Student: The target is SWR1-complex protein 7 (SWC7) from Kluyveromyces lactis: MSTQNDSIALLLLQITLYHQQELAHADSSLSLDELLVEPIVDNTVVEKFTSHSMVQIYAPELAPLNIRSIKGLISDLFTNTNIQEPKNLITLANHYYSERLNYLQEEKIPELIQQMKDEYRKLAE

The starting binder is an antibody Fv, with heavy (HC) and light (LC) chains each numbered sequentially: VH: EVQLVESGGGLVQPGGSLRLSCAASGFTFSSYSMNWVRQAPGKGLEWVSYISSSGDYIYYADSVKGRFTISRDNAKNSLSLQMNSLRDEDTAVYYCARETYTYSGWLHTYYGMDVWGQGTTVTVSS VL: DIQMTQSPSSVSASVGDRVTITCRASQGIRSWLAWYQQKPGKAPKFLIYKASSLQSGVPSRFSGSGSGTDFTLTISSLQPEDFATYYCQQANSFPYTFGGGTKVEIK

Predicted starting complex, target first:
């Protein structure tokens, strides 16, 4: 199973990253720098992701996934994402955030502007 | 104005139970992590417990683990502390305190507690 | 647990004096240190976060410095409303821990 939607990938990365911060803050023997490269994925990450409204609405096939499958999705993000920086949760999140911004700027906003022009023209008729 | 108001303090015997409440107003309660901090008579401040904004992350001081339960109801803007098996050393003024609301990029930052309630007094005495 | 050692435990000072309070962590806490002011019978008031940043509404006579293990709160010219007890707190990791407090008293 693959997180091909950039928004869903970003969500998983955000949930996982936040979890590492909480773990490192709660246990001084854990290094956040190490967790950013090799994150701990447990049932908290799985439940937060699979129950999230974005997953339920836009990727419902991911909602029944178990911990092994969610670990696999995270591993796939590390393996398959092509970036020049050293890979960690932050650099991966930056990548998917930039891809989302590019989509909004290059495709979605121009599309919405054209829809607004079309609707305004209809009202002026 | 931003405000936190504690209630539920009182006199209780050792081994007893008490439930503290904290009512929040003037801010988006569900966006903030919350803490309980206590102060024994004539003593300094002691952190008791933390709960994240969603309630998914909960931590306790070792001295209260297994006896105290922190909880929140974001729909009612309320924070609670259930205290069981109370001991003489639990005697203190209990404050609820709002964790600062900050992010730096993807990282949540823990800067301190910017808003405090007036405190509620718990006395554990036989 | 990170132990916070605060000194002095008390200081007697006059209005206009420069007051310096120190706080030392048992291990590195980067800059994750807060300072609070507490008056008798009142809740603590947030003064400084991230070692040196002043909370909104805090007078500029208060300043904080330090990183790692050694931190300082300075009141450049003590005012009558500054007589209080001051606490440092590390926010680097749970459990959060406070210094023992420094009581600033009228000389």
């Amino acid at each position: 199973m693959s997180t091909q939607n950039d928004s869903i990938a970003l969500l998983l990365l955000q949930i996982t990253l936040y979890h590492q911060q909480e773990l490192a803050h709660a246990d001084s023997s854990l290094s956040l720098d190490e967790l950013l490269v090799e994150p701990i994925v447990d049932n908290t990450v799985v439940e937060k992701f699979t129950s999230h409204s974005m997953v339920q609405i836009y990727a419902p096939e991911l909602a029944p996934l178990n911990i092994r499958s969610i670990k696999g999705l995270i591993s796939d993000l590390f393996t398959n994402t092509n970036i020049q920086e050293p890979k960690n949760l932050i650099t991966l999140a930056n990548h998917y955030y930039s891809e989302r911004l590019n989509y909004l700027q290059e495709e979605k906003i121009p599309e919405l502007i054209q829809q607004m022009k079309d609707e305004y023209r209809k009202l002026a008729e | 104005e931003v405000q936190l108001v504690e209630s539920g303090g009182g006199l209780v015997q050792p081994g007893g139970s008490l439930r503290l409440s904290c009512a929040a107003s003037g801010f988006t309660f569900s966006s903030y992590s919350m803490n309980w901090v206590r102060q024994a008579p004539g003593k300094g401040l002691e952190w008791v417990s933390y709960i994240s904004s969603s309630g998914d992350y909960i931590y306790y001081a070792d001295s209260v683990k297994g006896r105290f339960t922190i909880s929140r109801d974001n729909a009612k803007n309320s924070l609670s502390l259930q205290m069981n098996s109370l001991r003489d050393e639990d005697t203190a003024v209990y404050y609820c305190a709002r964790e600062t609301y900050t992010y730096s990029g993807w990282l949540h930052t823990y800067y301190g507690m910017d808003v405090w309630g007036q405190g509620t007094t718990v006395t554990v005495s036989s | 647990d990170i132990q916070m050692t605060q000194s002095p435990s008390s200081v007697s000072a006059s209005v206009g004096d420069r007051v310096t309070i120190t706080c030392r962590a048992s291990q590195g806490i980067r800059s994750w240190l807060a300072w609070y002011q507490q008056k008798p019978g009142k809740a603590p008031k947030f003064l400084i976060y991230k070692a040196s940043s002043l909370q909104s509404g805090v007078p500029s006579r208060f300043s904080g410095s330090g990183s790692g293990t050694d931190f300082t709160l300075t009141i450049s010219s003590l005012q009558p409303e500054d007589f209080a007890t001051y606490y440092c707190q590390q926010a680097n990791s749970f459990p959060y821990t406070f210094g023992g407090g420094t009581k600033v008293e009228i000389k």

Where do they meet?

Tutor: Every structure and outcome here is predicted, and none is measured. The site is mostly helical. HC Trp106 lies against target Leu10, Gln14, Leu17, Ala93 and Tyr97, while HC Tyr57 covers target Tyr18, His19, Glu22 and Thr44. HC Asp56 forms a salt bridge with target Lys48, and the third LC loop gathers around target His25.

Student: Asparagine in place of HC Tyr50, leucine in place of HC Tyr57 and histidine in place of HC Leu107 would impair recognition. True?

Tutor: True, recognition is predicted to suffer, and the binder docks differently. HC residue 57 trades its broad patch and hydrogen bond to target His19 for target Ser75. HC residue 107 leaves target Gln21 and Ile90 for Leu62, Leu65 and Leu73. No single mutation can be blamed, and the start remains the running best.

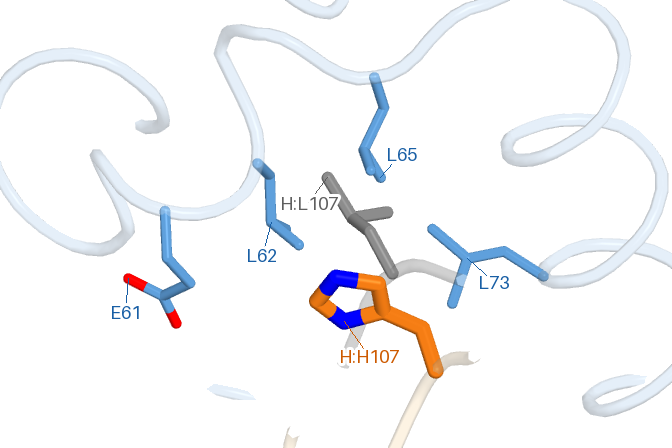
Histidine (orange) in place of HC Leu107 (gray), with the old binder overlaid on the new pose and target Glu61, Leu62, Leu65 and Leu73 in blue. The close-ups each come from a single predicted structure, whose polar contacts are dashed; only those that persist from model to model count as bonds in the text.

Student: Label this HC variant as gain, loss or neutral: serine in place of Thr100 and Thr102, threonine in place of Tyr101 and Ser104, and valine in place of Tyr103.

Tutor: A slight predicted gain, so all five carry forward. HC Tyr103 only grazes target Tyr18, and none of the replacements makes a lasting contact. HC Trp106 gains a backbone hydrogen bond to target Gln21, so the benefit may come indirectly, through loop shape.

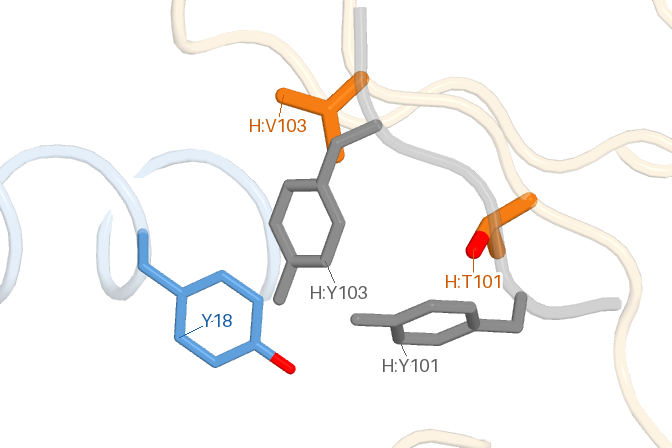
Valine in place of HC Tyr103 and threonine in place of HC Tyr101, with target Tyr18.

Student: What's the verdict on glutamine in place of LC Ser93?

Tutor: Neutral, with predicted binding about the same, so it isn't kept. Both side chains merely brush target His25 and Ser28, and the extra length finds no firm partner.

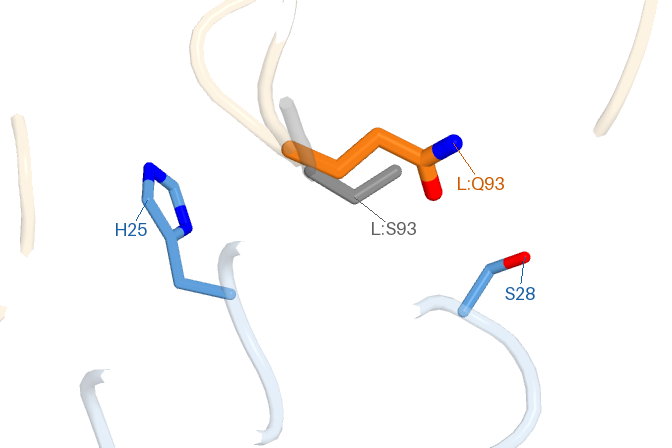
Glutamine in place of LC Ser93, with target His25 and Ser28.

Student: I'm thinking about threonine in place of LC Asn92. Worth it?

Tutor: Not for binding; no change is expected, and asparagine stays. Both residues hydrogen-bond to target His25 through their backbone, which probably explains the tolerance.

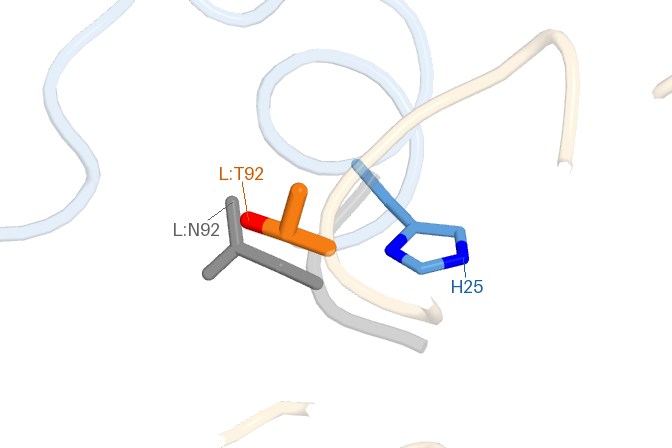
Threonine in place of LC Asn92, with target His25.

Student: Arginine in place of HC Tyr50 would impair recognition. True?

Tutor: Not true; recognition is predicted to improve. Tyrosine only skims target Tyr18 and Glu22, whereas the long, positively charged arginine forms a salt bridge with Glu22, the likely source of the gain. HC Tyr59 also hydrogen-bonds to that glutamate's backbone, and LC Trp32 settles against target His25. This becomes the running best.

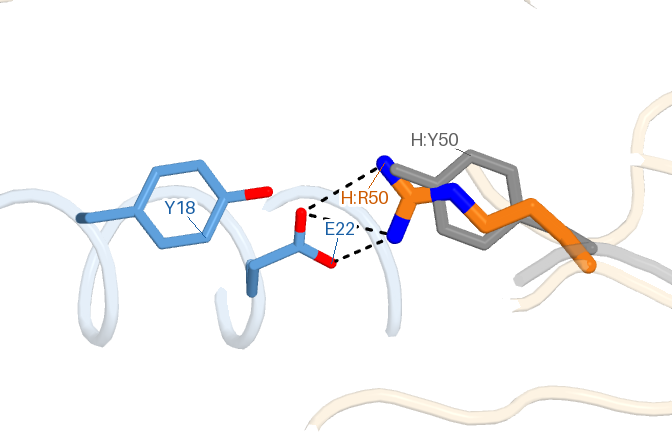
Arginine in place of HC Tyr50, with target Tyr18 and Glu22.

Student: Gain, loss or neutral for tryptophan in place of HC Tyr110?

Tutor: Neutral, as modelled. Tyrosine hydrogen-bonds to target Glu22 and rests on His25. Tryptophan gives up that bond but spreads across target Gln21 and His25, while LC Tyr96 loses its packing there. These changes may cancel, and the running best stands.

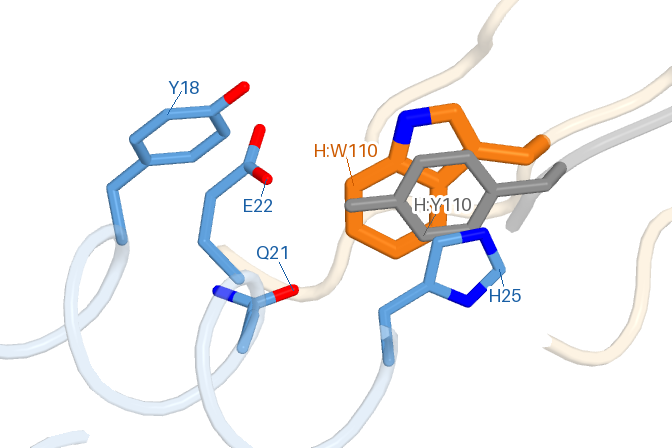
Tryptophan in place of HC Tyr110, with target Tyr18, Gln21, Glu22 and His25.

Student: What's the verdict on glutamine in place of HC His108 plus tyrosine in place of LC Phe94?

Tutor: Neutral; predicted binding holds steady, and the pair is set aside. Glutamine keeps histidine's contacts with target Tyr18 and Gln21, and tyrosine adds a hydrogen bond to target Glu22. Losses elsewhere may offset that: HC Tyr59 releases the target Glu22 backbone, and HC Trp106 loses target Leu17 and Gln21.

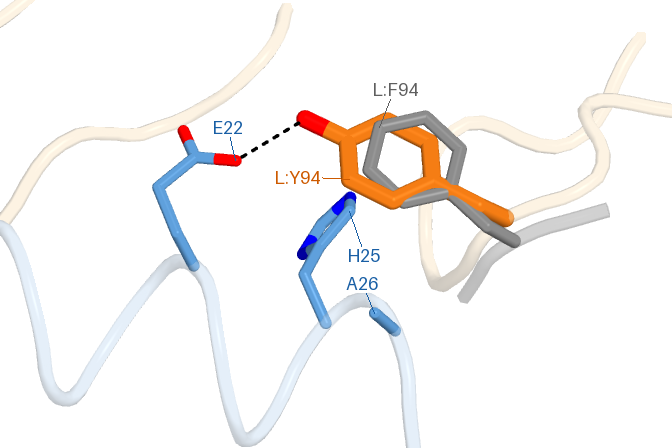
Tyrosine in place of LC Phe94, with target Glu22, His25 and Ala26.

Student: How about tryptophan in place of HC Tyr110 with histidine in place of LC Asn92? Worth it?

Tutor: Not for binding; no change is expected. Tryptophan again exchanges the bond to target Glu22 for contact with Gln21, and histidine preserves the backbone bond to target His25. The running best is unchanged.

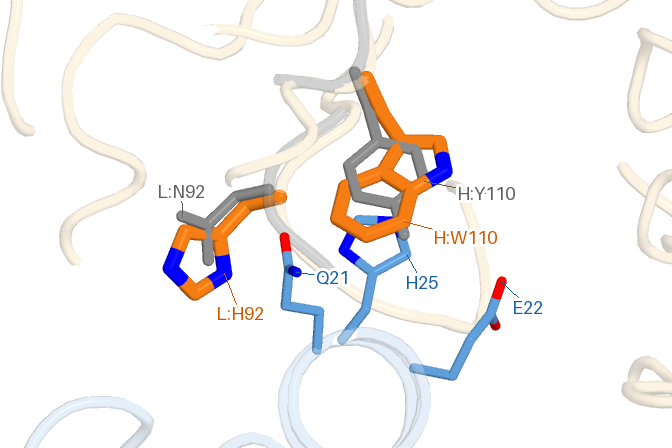
Tryptophan in place of HC Tyr110 and histidine in place of LC Asn92, with target Gln21, Glu22 and His25.

Student: Tryptophan in place of HC Tyr59, leucine in place of HC Tyr110 and histidine in place of LC Ser93 would impair recognition. True?

Tutor: True, predicted recognition weakens, so none is kept. Both tyrosines' hydrogen bonds to target Glu22 disappear, though their replacements still touch target Ala26 and His25. Histidine leans on target His25 and Ser28, but LC Trp32, Asn92 and Tyr96 each lose an interaction with that His25. The accumulated losses plausibly outweigh the new packing.

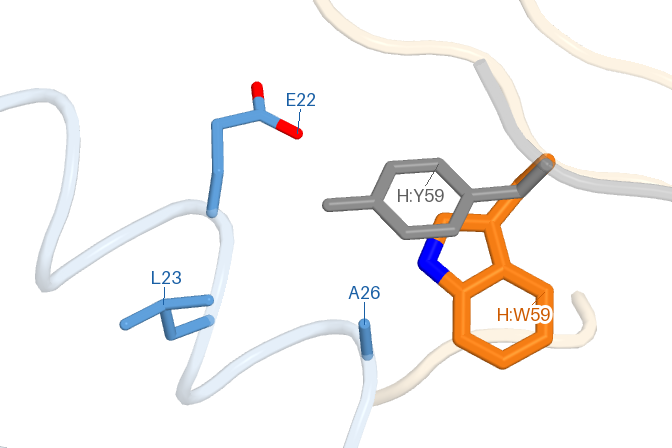
Tryptophan in place of HC Tyr59, with target Glu22, Leu23 and Ala26.

Student: Label tryptophan in place of HC Tyr110 plus tyrosine in place of LC Phe94: gain, loss or neutral?

Tutor: A predicted gain, and both join the running best. Tryptophan covers target Gln21 and His25 at the cost of the Glu22 bond, while tyrosine retains phenylalanine's contacts with target His25 and Ala26. The contacts don't explain the improvement. Tryptophan alone is neutral and this tyrosine never appears alone, so the credit belongs to the pair.

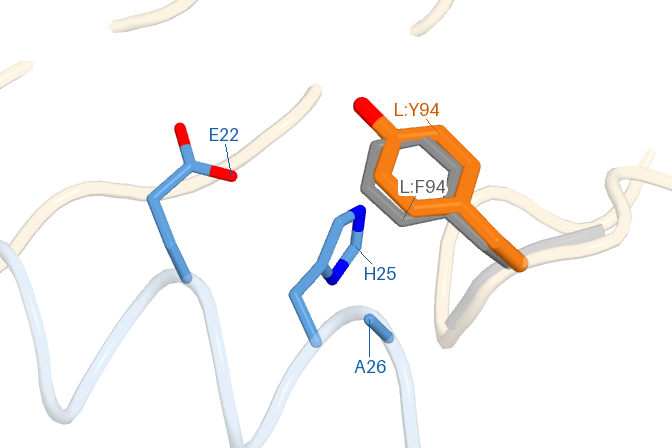
Tyrosine in place of LC Phe94, with target Glu22, His25 and Ala26.

Student: What's the verdict on serine in place of LC Ala91 and arginine in place of LC Ser93?

Tutor: Neutral for predicted binding, so neither stays. Both positions go from glancing to definite contact: serine's backbone bonds to target His25, and arginine bonds to the target Ala24 backbone and lies against Ser28. However, LC Tyr96 loses its bond to target His25, and HC Trp106 loses target Leu17 and Gln21, perhaps evening things out.

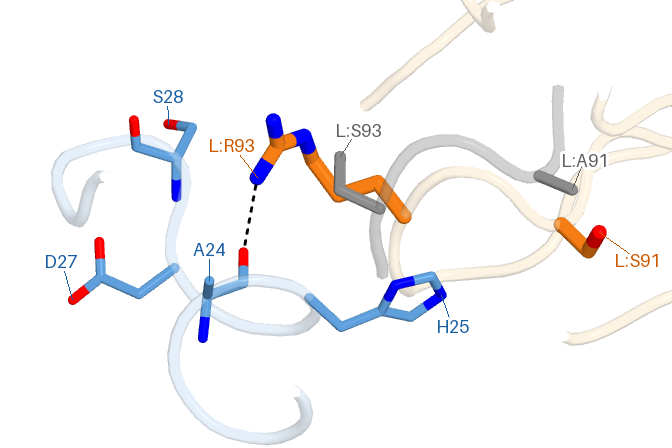
Arginine in place of LC Ser93 and serine in place of LC Ala91, with target Ala24, His25, Asp27 and Ser28.

Student: Is asparagine in place of HC Ser52 worth it?

Tutor: Not for binding, which is expected to stay level. Serine grazes target Glu22, and asparagine adds only a faint touch on target Tyr18. Serine remains.

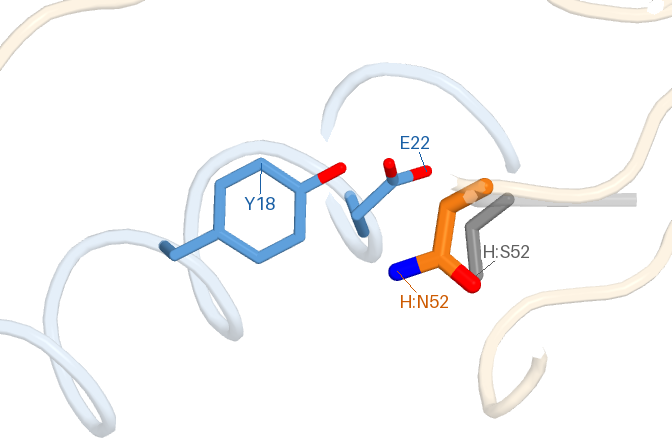
Asparagine in place of HC Ser52, with target Tyr18 and Glu22.

Student: Serine in place of HC Trp110 would impair recognition. True?

Tutor: True, recognition is predicted to decline. Serine seems too small to reach target Gln21 and His25 as tryptophan does, and HC Trp106 and LC Trp32 lose contacts too. Tryptophan stays.

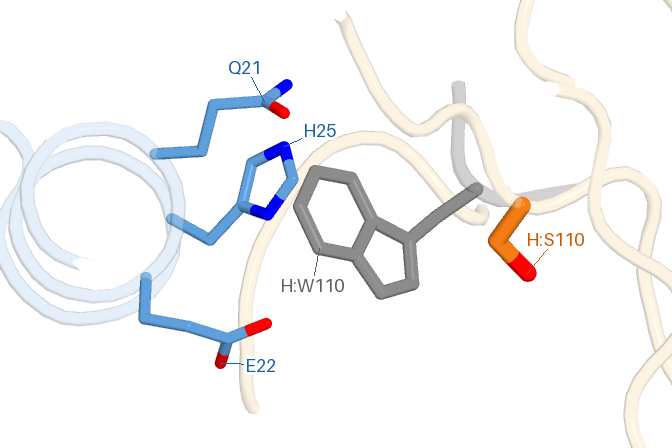
Serine in place of HC Trp110, with target Gln21, Glu22 and His25.

Student: Gain, loss or neutral for histidine in place of LC Asn92 by itself?

Tutor: A slight predicted loss, so it is dropped. The backbone bond to target His25 survives, but LC Trp32 comes away from that residue. This may be the cost, since the earlier neutral variant containing this histidine shows no such loss.

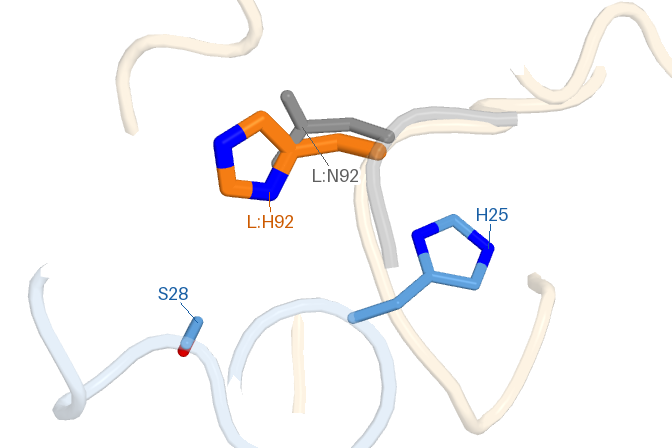
Histidine in place of LC Asn92, with target His25 and Ser28.

Student: Which design comes out best overall?

Tutor: The one combining the five mutations at HC 100 to 104 with HC Arg50, HC Trp110 and LC Tyr94. It is predicted to bind far better than the start, with a confidently modelled interface: VH: EVQLVESGGGLVQPGGSLRLSCAASGFTFSSYSMNWVRQAPGKGLEWVSRISSSGDYIYYADSVKGRFTISRDNAKNSLSLQMNSLRDEDTAVYYCARESTSVTGWLHTWYGMDVWGQGTTVTVSS VL: DIQMTQSPSSVSASVGDRVTITCRASQGIRSWLAWYQQKPGKAPKFLIYKASSLQSGVPSRFSGSGSGTDFTLTISSLQPEDFATYYCQQANSYPYTFGGGTKVEIK

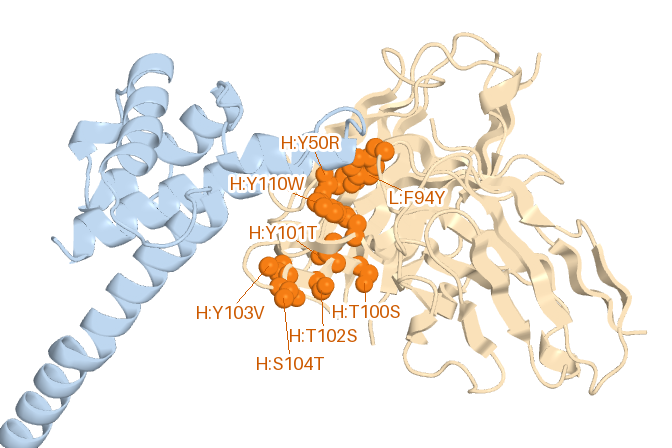
The final complex, with the target pale blue, the binder pale orange and side chains that differ from the start as orange spheres.

Student: So what does this target want from a binder?

Tutor: The predictions favor a positive charge at HC 50 facing target Glu22, and large aromatics around target Gln21, His25 and Ala26, best supplied by HC Trp110 and LC Tyr94 together. The favored design also keeps HC Trp106 on its largely hydrophobic patch, acidic HC Asp56 opposite target Lys48, and hydrogen-bonding tyrosines at HC 57, HC 59 and LC 96.

The predictions argue against a tiny side chain at HC 110, against the joint change at HC 50, 57 and 107 that shifts the pose, and against stripping several bonds from target Glu22 and His25 at once. Extra contacts from LC 91 and 93 bring no predicted gain in these variants, so weigh each new contact against those lost elsewhere.